The target is 2-amino-4-hydroxy-6-hydroxymethyldihydropteridine diphosphokinase from Thermotogota.

Target sequence: MAEDTRTSGSEHAVYLALGSNVGDRKRHLQCALRALEKKGARIVLKSDLYSSKPYGYEDQGDFYNMAVGVLTSLPPFSLLQTLKEVERECGRNPTFRWGPREIDIDIIFFGNLVLSDVELTVPHPDFRERDFVLRPLMDIGRMIVDPLTEKTVEELYGLLTKDTCVNLGSLDAEEGVSE

Starting binder: MSRKQRLAKELKKIFEKYEKPHVALARFIMKLYKEGITDDQEYYNLSNDLAIPYMLATYVYMKMMKLLS

The two are predicted to dock like this:
Amino acid sequence: MAEDTRTSGSEHAVYLALGSNVGDRKRHLQCALRALEKKGARIVLKSDLYSSKPYGYEDQGDFYNMAVGVLTSLPPFSLLQTLKEVERECGRNPTFRWGPREIDIDIIFFGNLVLSDVELTVPHPDFRERDFVLRPLMDIGRMIVDPLTEKTVEELYGLLTKDTCVNLGSLDAEEGVSE
Amino acid sequence: MSRKQRLAKELKKIFEKYEKPHVALARFIMKLYKEGITDDQEYYNLSNDLAIPYMLATYVYMKMMKLLS
């Protein structure tokens, strides 16, 4: 990763949650990270990879989840469209089965922005109860303050009643290209 | 003078000496490590007091902890 930090004024610090629960889940996540870089979302921070278990669904395998911190000059709605493009590029078969997801990418925080729109809500409306979002975010952003609750990620994580996440190490550890 | 006040002054001096923020932060982390300060909370609090962007502070911290482990 390049060590260039921030450009003046127009670059946004954005935190994304990624998940995959079908097929080669690591490969889908790796595809998504490469596509983000190509489309103007420079990855600065990567969490470890986690497995998680969906509540009440016994017939599917574990989800793989991670979080990334990116720098981008894209405004929020342009980033949303870019994420949808990445999902299409790295997800193959939306009609193949209900439920399974090759890749999902959510905007959790977009700087300090609070936005509530029909197409985009930031911070993400459901992240505060999601172990599979909060646990990876602890790796890269435990001190981020949620502008709506004024709690840090660490404080929100401490409020969880359940945490099904198991740390699987770095996404790239098996290739020997970890940082 | 409190430890926090001393460290804040030292961090400002380091930023005056080094043009690149990530180099200055890395040197500050080394100083905390040599003083046996193992809790990252003080690093983040001092960085925030100087308006260092959180993503930069986190990037440098994670890189340095990997090198020191």

Every structure and outcome here is a model's prediction, untested by experiment.

## Step 1: D40Y/M62H

The binder's Asp40 forms a salt bridge with target Arg142, and its Met62 rests on target Ile140. Does D40Y/M62H favour predicted binding or disfavour it? It strongly disfavours it. No reliable pose emerges; losing either the charge pair or the greasy contact could be responsible.

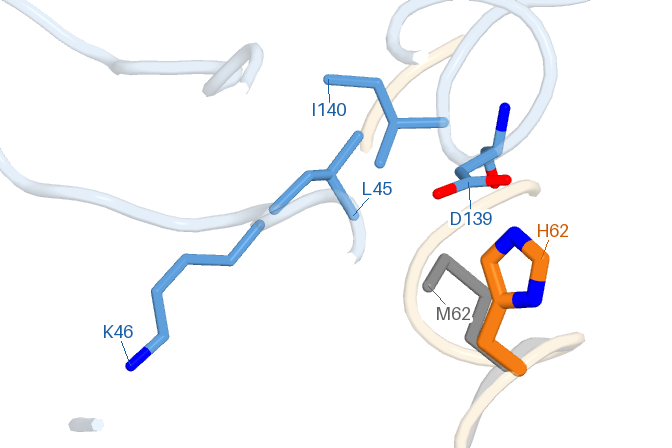
M62H overlaid on the earlier pose near target Leu45 and Ile140, with the old side chain gray, the new orange and target residues blue. Here and below, any dashes link polar atoms that lie close in one sampled model; a bond that most other predictions lack is treated as absent in the text.

## Step 2: D40N/M55L

Binder Met55 nestles among target Ala13, Tyr15, Val44, Leu45, Gly69, Val70 and Leu71. Would D40N/M55L, which also neutralises the Arg142 partner, be expected to bind better or worse? Much worse, with no dependable placement. Branched leucine may fit poorly where flexible methionine sits, though the missing charge could also matter.

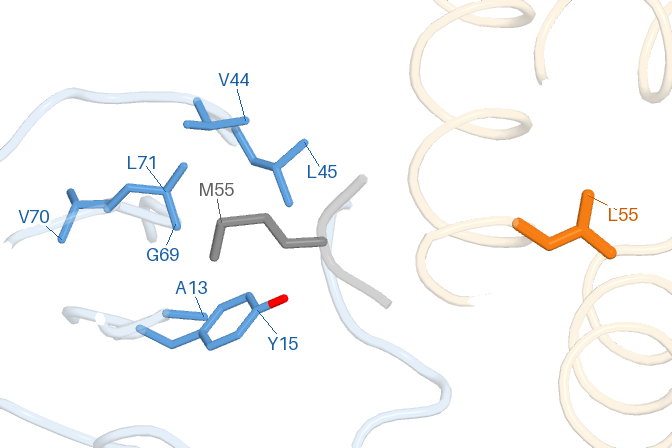
M55L overlaid on the earlier pose among target Tyr15, Leu45 and Leu71.

## Step 3: Y54H/K63R

Binder Tyr54 lies against target Gly141, Met143 and Ile144 and hydrogen-bonds to the Arg142 and Met143 backbone; binder Lys63 has no lasting contact. Is Y54H/K63R a predicted improvement on the current lead? No, a long way backward. The pose becomes uncertain, leaving no contacts to explain why.

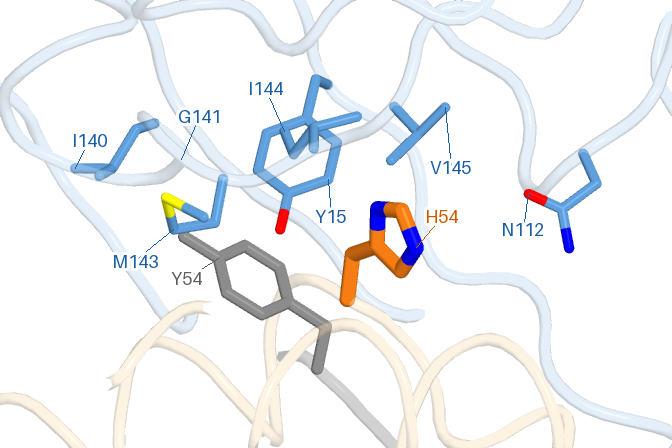
Y54H beside target Gly141, Met143 and Ile144.

## Step 4: M55Y/L56T

Binder Met55 fills its hydrophobic patch, while neighbouring Leu56 makes no regular contact. What verdict would you give M55Y/L56T? Very unfavourable: predicted binding plunges and the pose is unresolved. Tyrosine may crowd the patch, or threonine may weaken the helix.

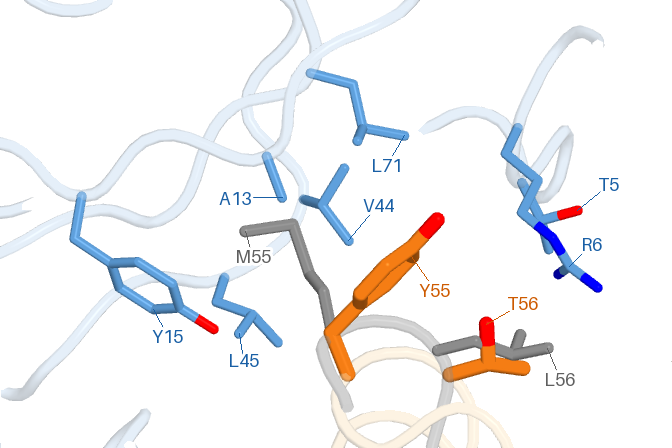
M55Y/L56T overlaid on the earlier pose near target Tyr15, Val44 and Leu71.

## Step 5: D40L/M55F

Does D40L/M55F, replacing the binder's Arg142 partner and its patch-filling methionine with hydrophobic residues, favour modelled binding? It heavily disfavours it, yielding no trustworthy pose. Oiliness alone may not suffice at position 55, but the lost salt bridge clouds that reading.

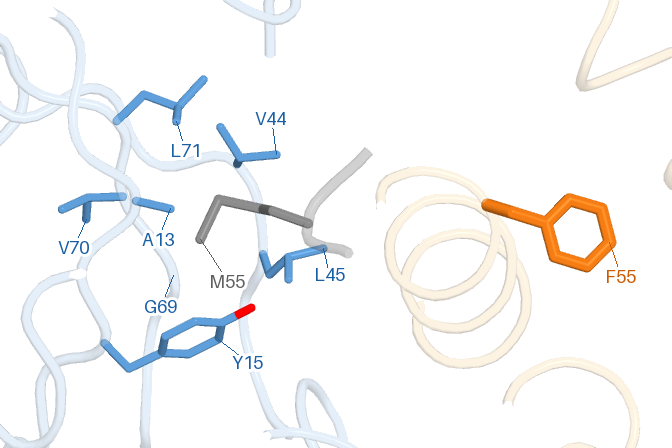
M55F overlaid on the earlier pose among target Ala13, Tyr15 and Leu45.

## Step 6: D40E/T58V

Binder Asp40 pairs with target Arg142, and binder Thr58 touches target Leu45 and Ile140. Should D40E/T58V bind better or worse? Far worse, the model predicts, and it settles on no convincing pose. Both changes are conservative, so perhaps the starting interface is simply fragile.

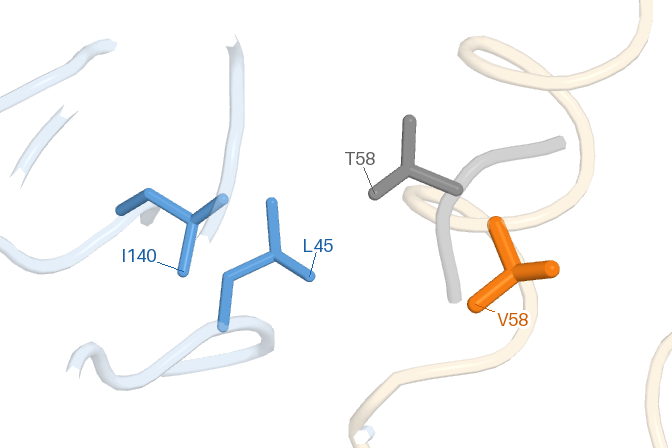
T58V beside target Leu45 and Ile140.

## Step 7: H22F/L67A

Neither His22 nor Leu67 of the binder consistently touches the target. Is H22F/L67A predicted to improve on the current lead? Yes, greatly, and it takes over as lead.

Neither new residue makes a lasting contact, but the pose shifts. Binder Glu16 and Glu19 replace Asp40 in pairing with target Arg142, and Glu19 replaces Gln41 against target Met143. Binder Tyr54 loses its bond to the Arg142 backbone. Recruiting the first helix may help, though the contacts do not show why these changes cause it.

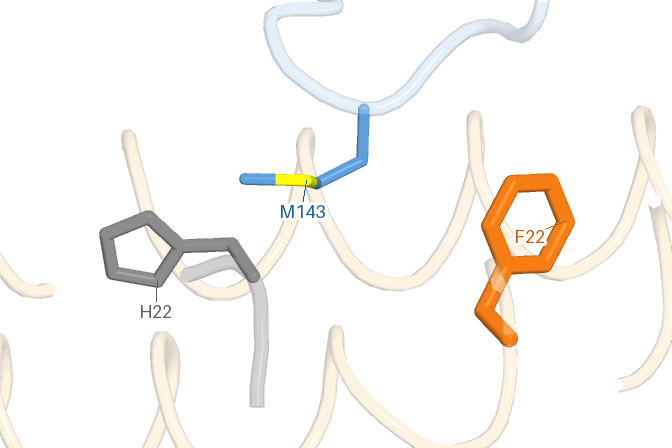
H22F near target Met143, with the old binder overlaid on the new pose.

## Step 8: P21I/A51L

Binder Pro21 has no stable contact, and Ala51 just grazes target Ala13. How would you judge P21I/A51L? Favourable: predicted binding rises, and this becomes the current lead.

Leu51 reaches target Ala13, Tyr15 and Gly111. Binder Tyr54 regains its Arg142 backbone bond and its Ile144 contact, while contacts with target Arg6 and Thr7 disappear. Leucine probably fills spare room, although Ile21, still without a target contact, may steady the helix by replacing proline.

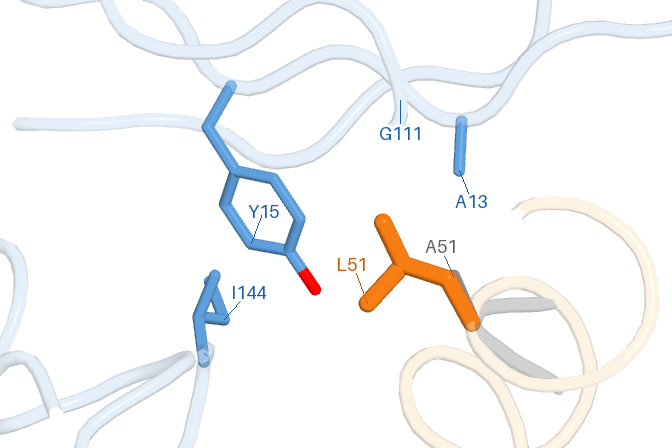
A51L beside target Ala13, Tyr15 and Gly111.

## Step 9: F22Y/Y59K

In the current lead, Phe22 leans on target Met143 and Tyr59 on target Val44. Does F22Y/Y59K favour or disfavour predicted binding? Neither, it seems, so the lead stays. Both contacts survive, suggesting tolerant sites, although binder Tyr54 loses its Arg142 bond and Ile144 contact.

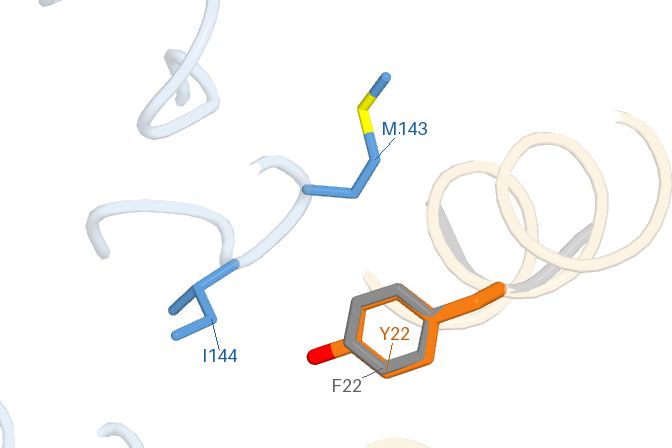
F22Y beside target Met143 and Ile144.

## Step 10: E19K/Y44F

Binder Glu19 pairs with target Arg142 and touches Met143. Binder Tyr44 hydrogen-bonds to target His12 and lies against it, Phe110 and Leu113. Would E19K/Y44F be expected to bind better or worse? Worse, apparently. Lys19 puts a positive charge beside Arg142, and Phe44 merely touches His12, with no hydrogen bond. Repulsion or the missing hydroxyl could each explain the decline.

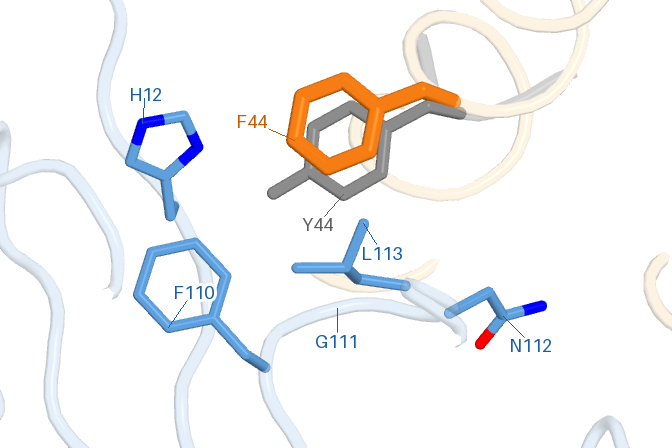
Y44F near target His12, Phe110 and Leu113.

## Step 11: S47Y/Y54V

Binder Ser47 hydrogen-bonds to target Asn112, while Tyr54 grips the target loop from Gly141 to Ile144. Is S47Y/Y54V a predicted advance on the current lead? No, roughly equal. Val54 touches only Met143, but Tyr47 meets target Gly111 and Asn112 and bonds to the Val145 backbone, possibly compensating.

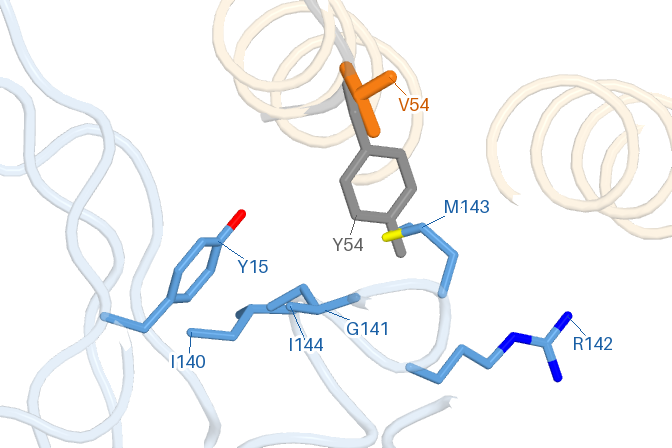
Y54V beside target Gly141, Met143 and Ile144.

## Step 12: E16D/Y54F

Binder Glu16 now only brushes target Arg142, whereas Tyr54 bonds to the backbone there and at Met143. What is your verdict on E16D/Y54F? Neutral: modelled binding is flat. Phe54 keeps only the Ile144 contact, while Asp16 forms a salt bridge with Arg142. Either that offsets the loss, or this lead can spare the tyrosine's bonds.

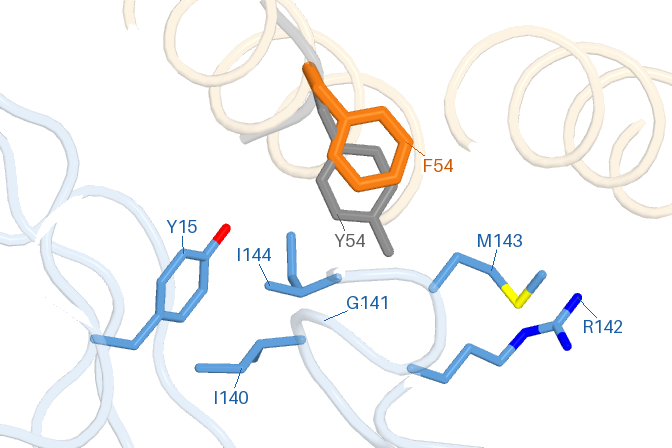
Y54F beside target Arg142, Met143 and Ile144.

## Step 13: R27M/S47Q

Binder Arg27 pairs with target Glu155 and bonds to the Glu150 backbone; binder Ser47 bonds to target Asn112. Does R27M/S47Q help or hinder predicted binding? Neither, apparently. Met27 settles against target Val145 and Gln47 against Asn112. The lost polar links may be worth little, since water competes for them.

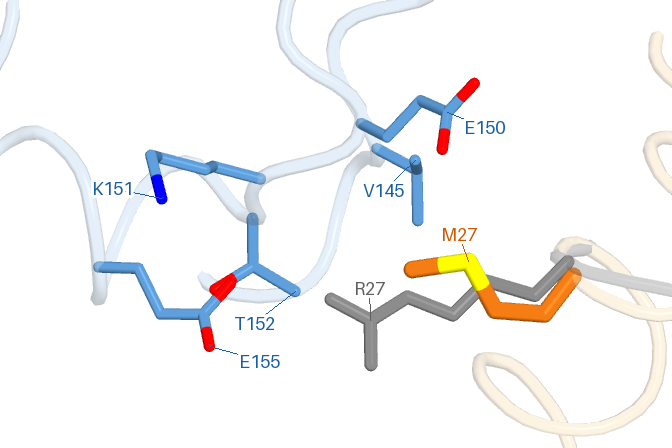
R27M near target Val145, Glu150 and Glu155.

## Step 14: F22M/Y59Q

Binder Phe22 and Tyr59 contact target Met143 and Val44, respectively. Better or worse after F22M/Y59Q? Predicted binding should be similar. Met22 keeps its contact, while Gln59 touches Val44 and Leu45 and bonds to the Val44 backbone. Neither site seems to need a ring.

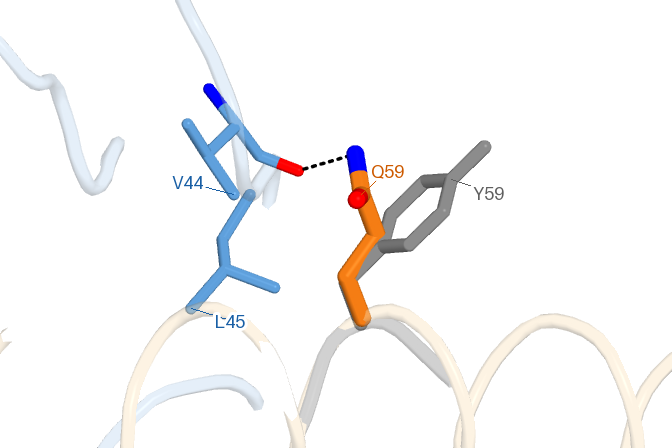
Y59Q beside target Val44 and Leu45.

## Step 15: F22H/A67L

Binder Phe22 touches target Met143, and Ala67 has no regular partner. Is F22H/A67L, which undoes step 7, predicted to beat the current lead? No, they are about level. His22 still meets Met143, and Leu67 remains unengaged. With Ile21 and Leu51 present, the earlier pair appears dispensable.

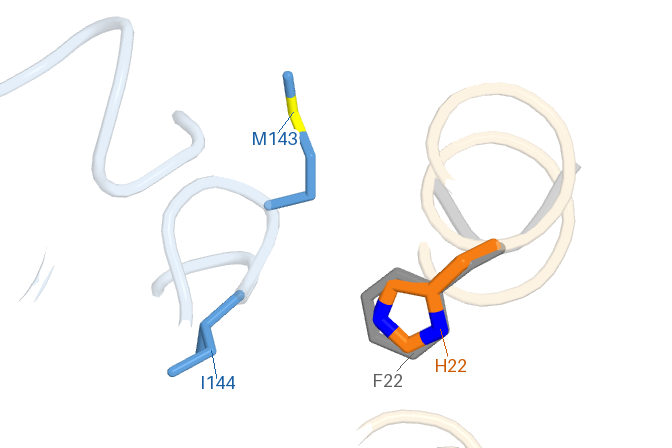
F22H beside target Met143 and Ile144.

## Step 16: T58V/Y59R

Binder Thr58 sits on target Leu45 and Ile140, and Tyr59 on target Val44. How do you rate T58V/Y59R? Neutral: predicted binding holds. Val58, shaped like threonine, keeps both contacts. Arg59 touches Val44 and Leu45 but approaches the target's like-charged Arg42, perhaps cancelling any gain.

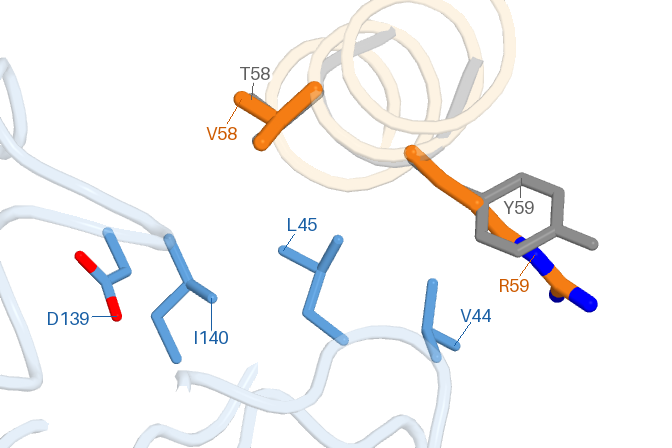
T58V/Y59R beside target Val44, Leu45 and Ile140.

## Step 17: A26F/M55D

Binder Ala26 skims target Val145, and Met55 occupies the patch around target Tyr15 and Leu45. Does A26F/M55D favour computed binding or disfavour it? It sharply disfavours it. Phe26 presses on Val145, but Asp55 retains only Leu45 and Tyr15, hydrogen-bonding to the latter, and binder Tyr54 loses both backbone bonds. A charge in a greasy patch is the likeliest cause, though Phe26 may contribute.

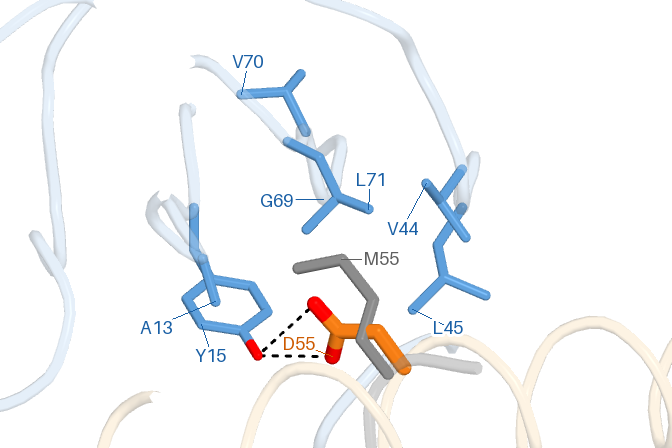
M55D among target Tyr15, Val44, Leu45 and Leu71.

## Step 18: R27G/L56K

Binder Arg27 links to target Glu150 and Glu155, while Leu56 scarcely reaches target Val44. Would you expect R27G/L56K to bind better or worse? Neither, the model suggests. Gly27 loses those links and Lys56 only grazes target Leu71, again implying that Arg27 is optional.

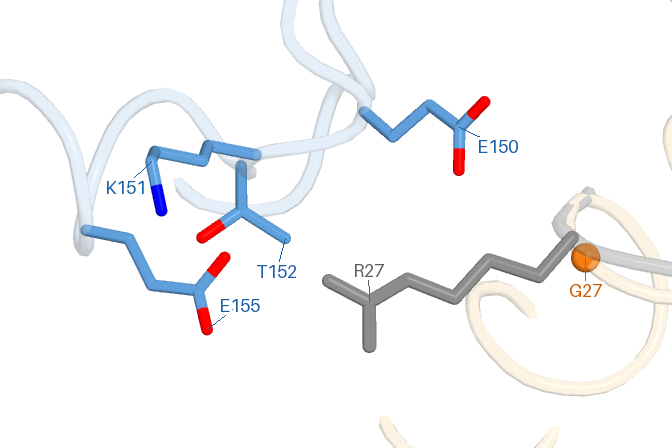
R27G near target Glu150 and Glu155.

## What the target wants

The best design comes from step 8, carries P21I/H22F/A51L/L67A, and is predicted to bind far better than the start.

Final binder: MSRKQRLAKELKKIFEKYEKIFVALARFIMKLYKEGITDDQEYYNLSNDLLIPYMLATYVYMKMMKALS

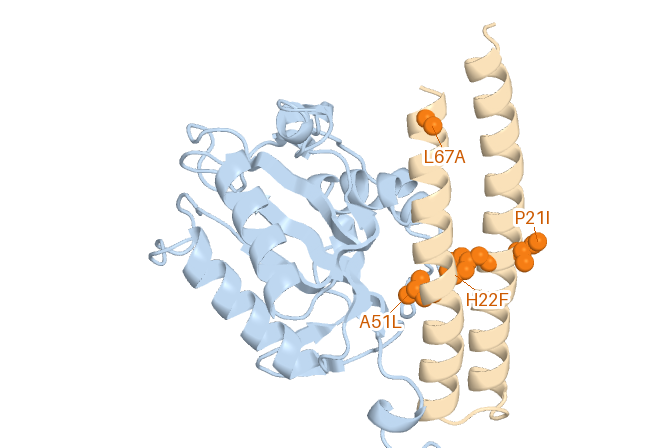
The final complex, with the target pale blue, the binder pale orange and side chains that differ from the start as orange spheres.

The predictions favour a hydrophobic centre, with binder Met55 in the patch around target Tyr15, Leu45 and Leu71, and Leu51 alongside. Around it, they favour an acid at binder position 19 facing target Arg142, and Tyr44 bonding to target His12. Because changes came in pairs, each assignment is an inference.

In the final pose, binder positions 22, 27, 47 and 59 accept varied side chains, and 58 takes threonine or valine. Tyr54 makes many contacts, yet valine or phenylalanine can stand in when paired with changes that add contacts elsewhere. The main things to avoid are a positive charge facing target Arg142 and replacing binder Met55: every variant without that methionine is predicted to bind far worse.